Mutating a nanobody against a Fibrobacter proteic killer suppression protein

The target was the proteic killer suppression protein from Fibrobacter: MHILFEDKKLKKCATDKTYALKTLGQRRAQRYVDRLAQISDAANFESLRGLPGHYHDLVGNRAGQWACDLDQPYRLIFKSTNEGPIAQIVWANERIAKMLEIVDYHG

The starting binder was this nanobody, numbered sequentially along its chain: QLQLVESGGGLVQAGGSLRLSCTASGFVFRMGWFRQGPGKEREFVASILFFDGSTYYADSVKGRFTISRDNAKNTLYLQMNSLKSEDTAVYYCATPASAGASTLTLENVGYWGKGTRVTVSS

Computed backbone of the complex, before any changes:
Amino acid sequence: MHILFEDKKLKKCATDKTYALKTLGQRRAQRYVDRLAQISDAANFESLRGLPGHYHDLVGNRAGQWACDLDQPYRLIFKSTNEGPIAQIVWANERIAKMLEIVDYHG
Amino acid sequence: QLQLVESGGGLVQAGGSLRLSCTASGFVFRMGWFRQGPGKEREFVASILFFDGSTYYADSVKGRFTISRDNAKNTLYLQMNSLKSEDTAVYYCATPASAGASTLTLENVGYWGKGTRVTVSS
């Protein structure tokens, strides 16, 4: 899939090793790059569900967004570029992933 | 679909310099340049890994060509100095098919640009 970035820091972390290590630490930076490679090689959003990293779509206030695991308790949040009604999205047809943020989940 | 667009080709005299650019429509892990001279097969020129800036060069261009990137613009550059008539070719921007590829080779390219022509006159 194509990868886009909404967050400038996430883009810089993907393309600048020194910045990524300072910003995320070694473990999180390595996991982040590993997840970007998985997403890049995946055919579409639906195919992510079968990969290591607990890829899943979110609910509630984050409905339409997706998450995958980084180093515990951190997760990478991303979405497709489809701005239509969430209930009408067919994830097997979504082929562009926009990276949104890294969050600390205590759940 | 990932799109690669080259620019900067042209006519230049031997000993001269030229800078090629390639813009990607999305994030890439590795980009590089290939070239195809008249009557020749397409050959590797240089590549760069975007994450750490590691570079690789064909022996025929080492010391004369410099590959670089601008992460903010998703843009790859090739600075070509001390140009020779043998450098006359169509230059193609390329990425491997897999993000995990450790090298860029003719066999593992997934996306090609349309090419930009460089002519070196004597």

All the structures and binding effects described here were predicted by computation, and none was measured.

The first mutant, F51W, ranked higher than the starting design and became the incumbent, the design on which further mutations were made. The binder's F51 had rested against target K17 and V33, with a backbone-to-backbone hydrogen bond to K17. Tryptophan kept all this, reached target T15, D16, A20, A29 and Q30, and hydrogen-bonded to the backbone of target C13. Its larger ring system, with an NH donor that phenylalanine lacks, probably suited a site offering both packing surface and a backbone carbonyl.

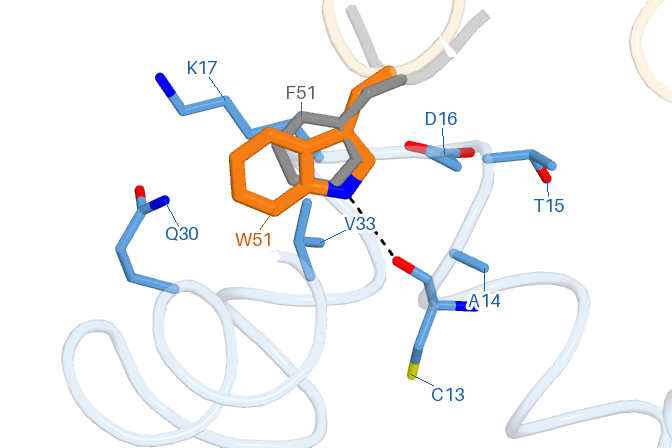
F51W beside target C13 to K17, Q30 and V33, with the old side chain in gray, the new one in orange and target residues in blue. These views use one predicted model apiece and draw its polar contacts as dashes; the text goes by what most predictions agree on, which may be fewer bonds.

G26S was predicted to be harmless but no improvement, and the incumbent stayed. The binder's glycine had only grazed target H2, whereas serine lay against that histidine and hydrogen-bonded to it. A hydrogen bond at the rim of an interface often just replaces one to water, which may be why this one added little.

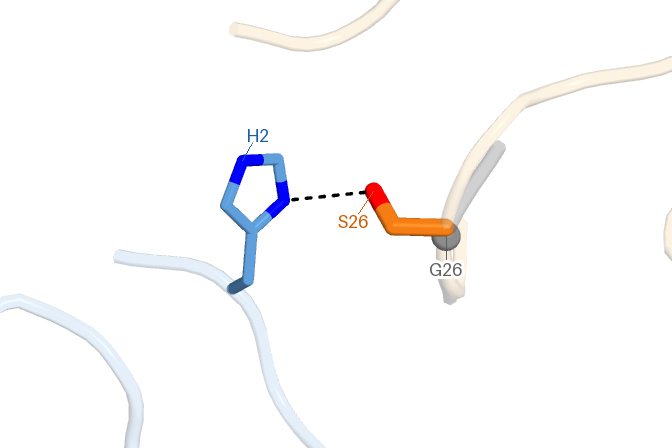
G26S beside target H2.

With F29Y, predicted binding was weaker. In the incumbent, the binder's F29 sat against V33, L36 and A37, a nonpolar patch on a target helix. Tyrosine retained only V33, and binder F27 also lost touch with target T15. The added hydroxyl probably fitted poorly here, being both extra bulk and a polar group in need of a partner.

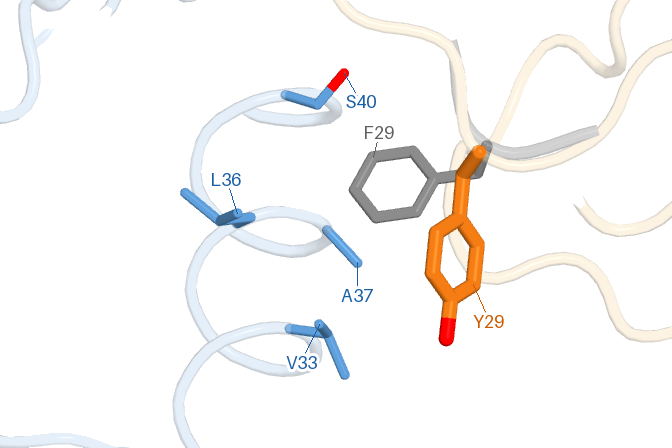
F29Y with target V33, L36, A37 and S40.

The F27P mutant was a poorer predicted binder than the incumbent. The binder's phenylalanine had spanned target I3, F5, A14 and T15, but proline scarcely reached T15. The nanobody shifted, making some new contacts while its F29 left target L36 and A37 and its W51 lost the backbone hydrogen bond to target K17. This suggested that the ring at position 27 helped to seat the whole binder.

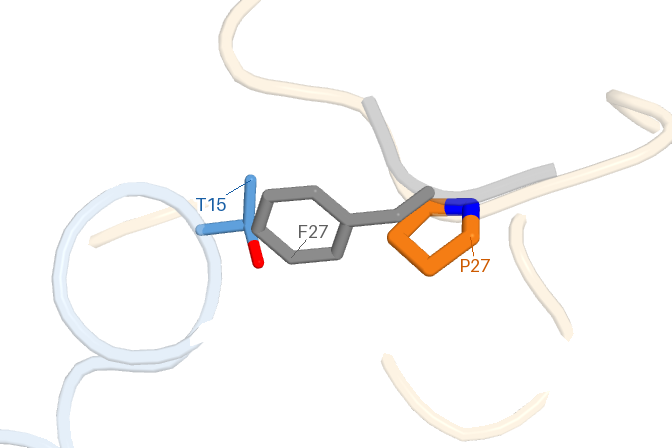
F27P near target T15, with the old binder laid onto the new pose.

W51P ranked far lower than the incumbent. The mutant could not be placed reliably on the target, so there were no new contacts to interpret. Proline lacks both the large ring and a backbone NH, and it restricts the shape of a loop, so it may have upset the backbone pairing with target K17 as well as the surrounding packing.

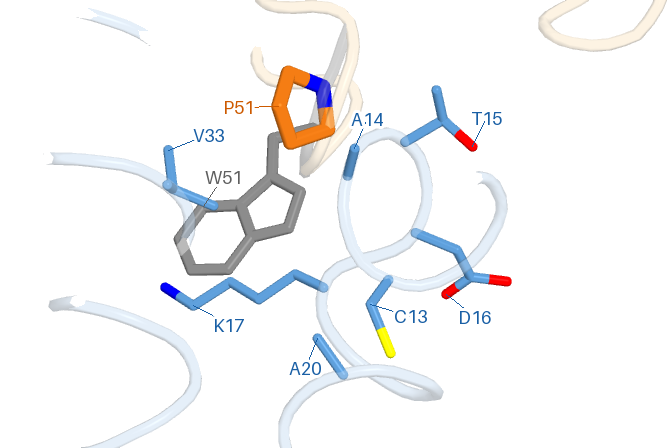
W51P laid onto the earlier design's pose, with target C13 to K17, A20 and V33.

W51S was predicted to diminish binding greatly, and it yielded no trustworthy model of the complex. Serine can make ordinary backbone hydrogen bonds, but it is much too small to cover the target surface that tryptophan had occupied between K17 and V33. A normal backbone at this position was apparently not enough.

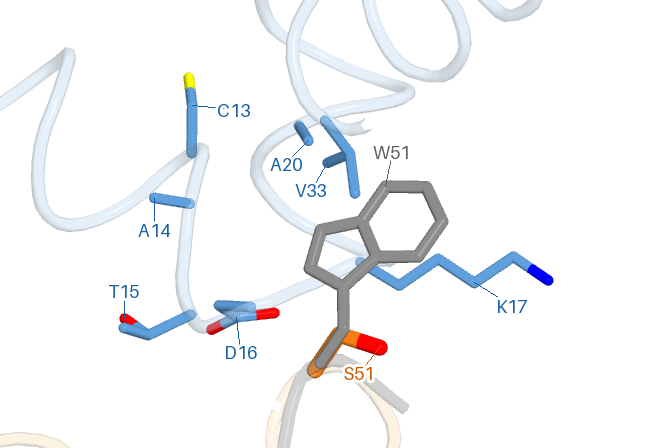
W51S laid onto the earlier design's pose, with target C13 to K17, A20 and V33.

For W51E, predicted binding was far weaker, and the binder's placement was again uncertain. Glutamate might have seemed a good partner for target K17, but target D16 lay close by too. The likely difficulty was the exchange of a broad ring for a small charged group that is costly to take out of water.

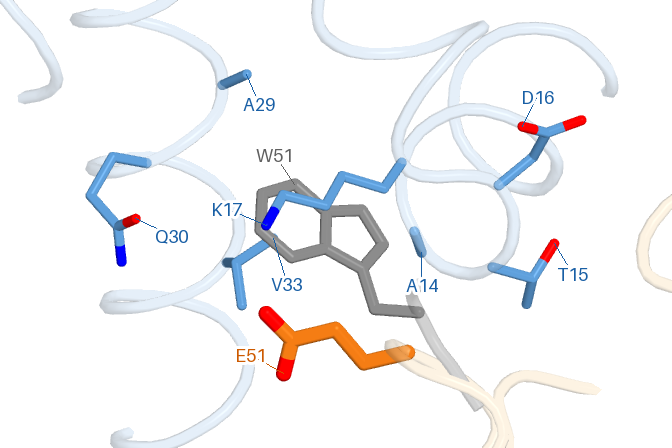
W51E with target A14 to K17, A29, Q30 and V33.

D52W gave a much poorer predicted binder. The binder's aspartate had leaned against target K17, where its negative charge could complement the lysine. Tryptophan removed that charge and added bulk right beside binder W51. Either change could have been responsible, and without a dependable bound structure they could not be told apart.

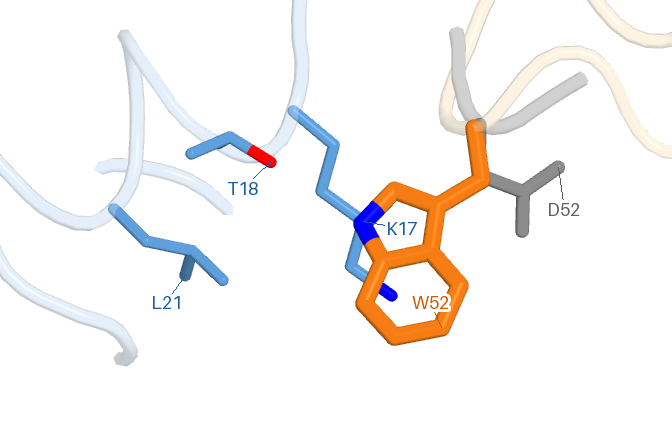
D52W with target K17, T18 and L21.

F50W was predicted to boost binding, making F50W+F51W the incumbent. The binder's F50 had only brushed target T15, while the larger tryptophan settled against it. Nearby, binder W51 gained contact with target A14, and binder F29 traded target V33 for S40. The extra ring surface plausibly closed a gap while keeping the position aromatic.

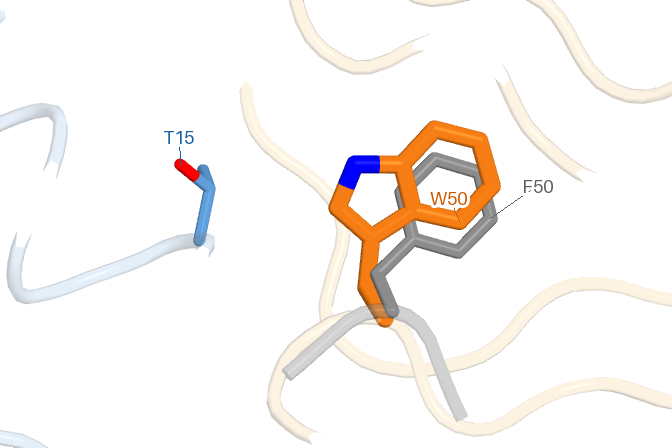
F50W beside target T15.

A99H ranked lower than this incumbent. The binder's alanine had touched target A37 and hydrogen-bonded through its backbone to target D41. Histidine preserved both and added packing and a hydrogen bond with target S40, and the backbone of binder G100 bonded to D41. However, binder F29 lost S40, and binder R69 lost its hydrogen bond to the backbone of target T15. The local gains may have come at the expense of the fit elsewhere.

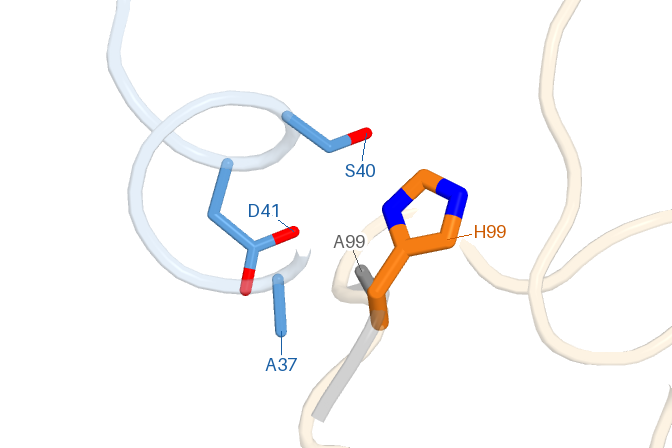
A99H with target A37, S40 and D41.

S98D was predicted to be very harmful. The binder's serine had formed a hydrogen bond with target D41, and aspartate replaced that bond with a negative charge close to another negative charge. Binder F29 also lost contact with target S40. Repulsion between the carboxylates, together with the lost bond, was the most likely cause.

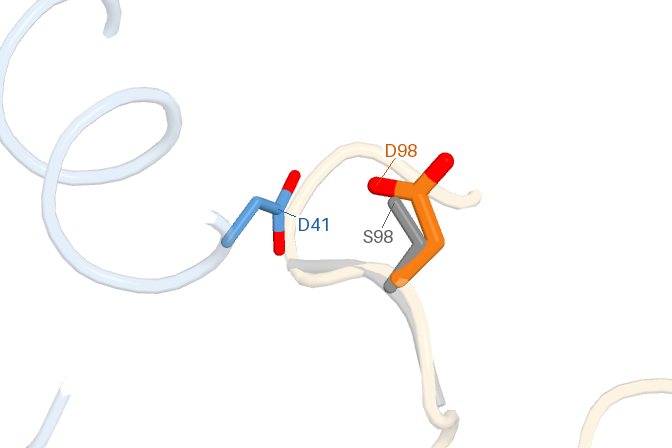
S98D beside target D41.

F29M left predicted binding about the same and was not kept. The binder's phenylalanine had contacted target L36, A37 and S40, whereas methionine lay against V33 and A37. Binder F27 picked up target L36 but gave up A14 and T15, and binder R69 lost its hydrogen bond to T15. Set beside the earlier tyrosine result, this suggested that the helix patch needed nonpolar character more than an aromatic ring.

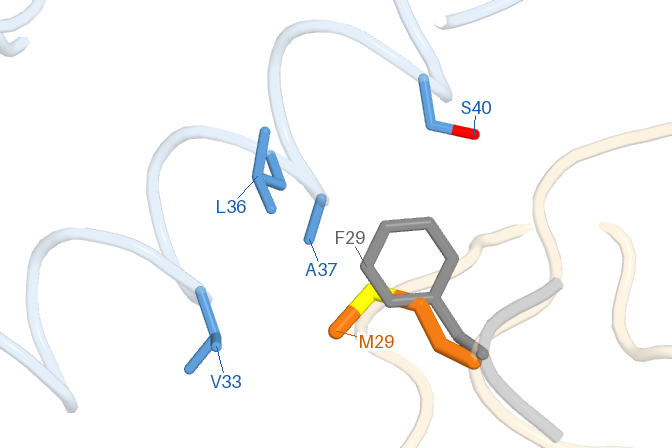
F29M with target V33, L36, A37 and S40.

G100R produced a better predicted binder, and the incumbent became F50W+F51W+G100R. The binder's glycine had been in marginal contact with target D41, and arginine only skimmed target D34, A37, Q38 and D41, so direct contacts did not explain the gain. One possibility was longer-range attraction between the positive arginine and the acidic D34 and D41, which would not require tight packing.

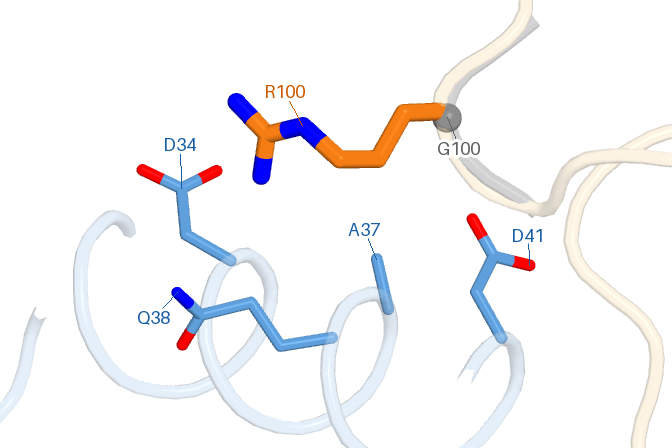
G100R with target D34, A37, Q38 and D41.

A99Y made predicted binding much weaker. Tyrosine kept the alanine's contact with target A37 and its backbone hydrogen bond to target D41, and the only loss was between binder F29 and target S40. So small a change did not account for so large a drop, although the bulky ring may have crowded the binder's loop against the helix.

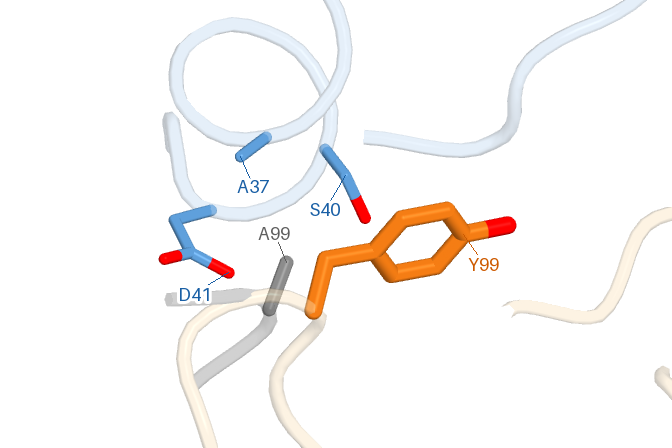
A99Y with target A37, S40 and D41.

The W51N mutant ranked far below the incumbent. Asparagine held on to the backbone pairing with target K17 but lost all of the tryptophan's packing and its hydrogen bond to target C13. Contacts gained between binder L2 and target H2, and between the backbones of binder F27 and target I3, did not compensate. As with serine, the result pointed to the large side chain as the main asset at position 51.

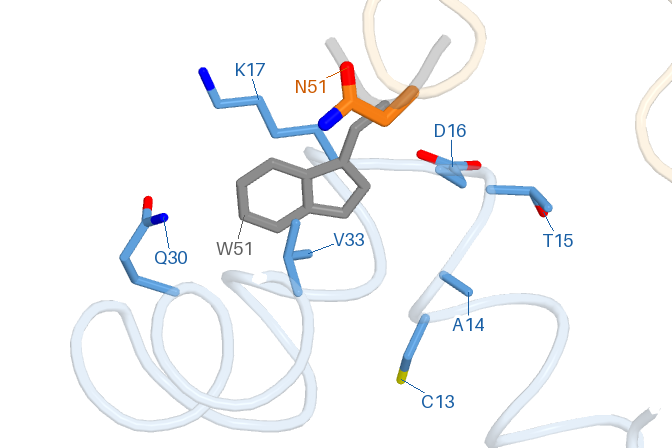
W51N with target C13 to K17, Q30 and V33.

S98K was predicted to be neutral, so the incumbent kept its serine. Lysine lay against target D41 without the serine's hydrogen bond, while the backbone of binder R100 gained a bond to D41. The opposite charges formed no modelled salt bridge, and the gains and losses seemed to cancel. Position 98 thus tolerated a positive charge far better than a negative one.

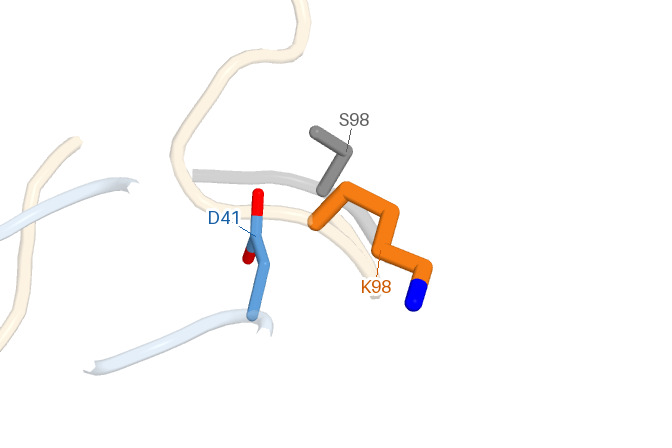
S98K beside target D41.

W51R was a far poorer predicted binder. Arginine reproduced the hydrogen bonds to the backbones of target C13 and K17 and still touched A14, T15, K17 and V33, but it lost target D16, A20, A29 and Q30. Since the hydrogen bonds survived, the broad packing of the tryptophan ring was probably what was missing, and a positive charge near K17 may have added to the cost.

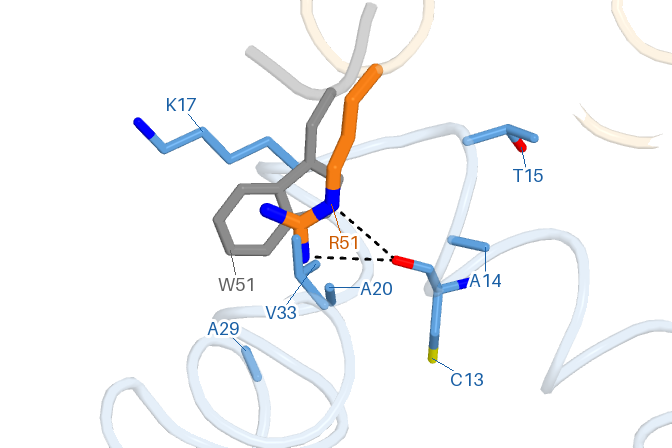
W51R with target C13, A14, T15, K17, A20, A29 and V33.

A99H, now made on the incumbent carrying G100R, was predicted to be strongly harmful. Histidine kept the backbone hydrogen bond to target D41, added another bond to that residue and touched target S40, but it gave up the alanine's contact with target A37. Binder F29 moved from target S40 to V33, and binder W51 lost target A14. Every enlargement of position 99 had separated F29 from S40, which was consistent with crowding, though the contacts did not establish why histidine cost more this time.

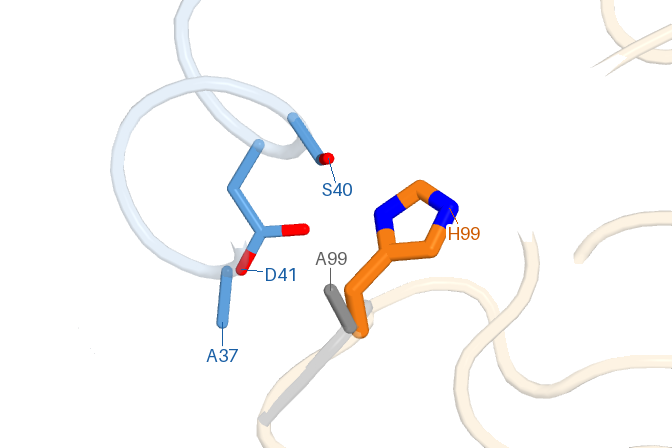
A99H with target A37, S40 and D41.

The best design overall was F50W+F51W+G100R, which ranked far higher than the start and had a confidently predicted interface: QLQLVESGGGLVQAGGSLRLSCTASGFVFRMGWFRQGPGKEREFVASILWWDGSTYYADSVKGRFTISRDNAKNTLYLQMNSLKSEDTAVYYCATPASARASTLTLENVGYWGKGTRVTVSS

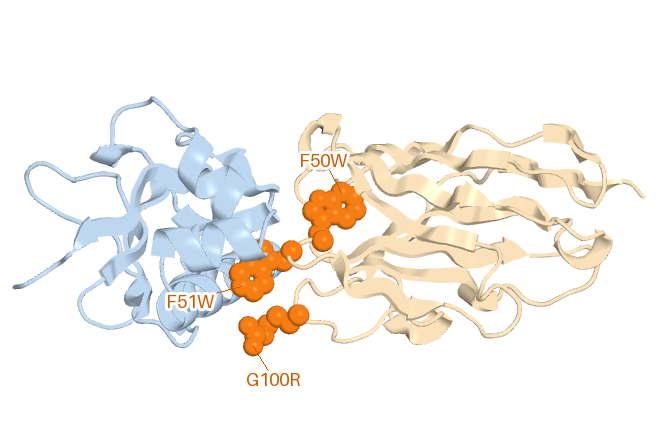
The final complex, with the target in pale blue, the binder in pale orange and the side chains that differ from the start as orange spheres.

Taken together, the predictions favored a binder anchored by tryptophan at position 51, lying between the target's C13 to A20 stretch and its A29, Q30 and V33, and hydrogen-bonded to the backbones of C13 and K17. Phenylalanine served less well there, and proline, serine, glutamate, asparagine and arginine all ranked far lower than tryptophan. On either side, the binder did better with tryptophan than phenylalanine at 50, against target T15, and much better with aspartate than tryptophan at 52, against target K17. Binder N71 also hydrogen-bonded to the T15 backbone, but was never varied.

The predictions also favored nonpolar packing from binder positions 27 and 29: phenylalanine at 27 over target I3, F5, A14 and T15, and phenylalanine or methionine at 29 against the target helix around A37. Near the target's acidic D34 and D41, they favored a binder with serine or lysine at 98, a small alanine at 99 and arginine at 100. The changes to avoid, by these predictions, were replacing W51, or introducing proline at 27, tyrosine at 29, a large ring at 52 or 99, or a negative charge at 98.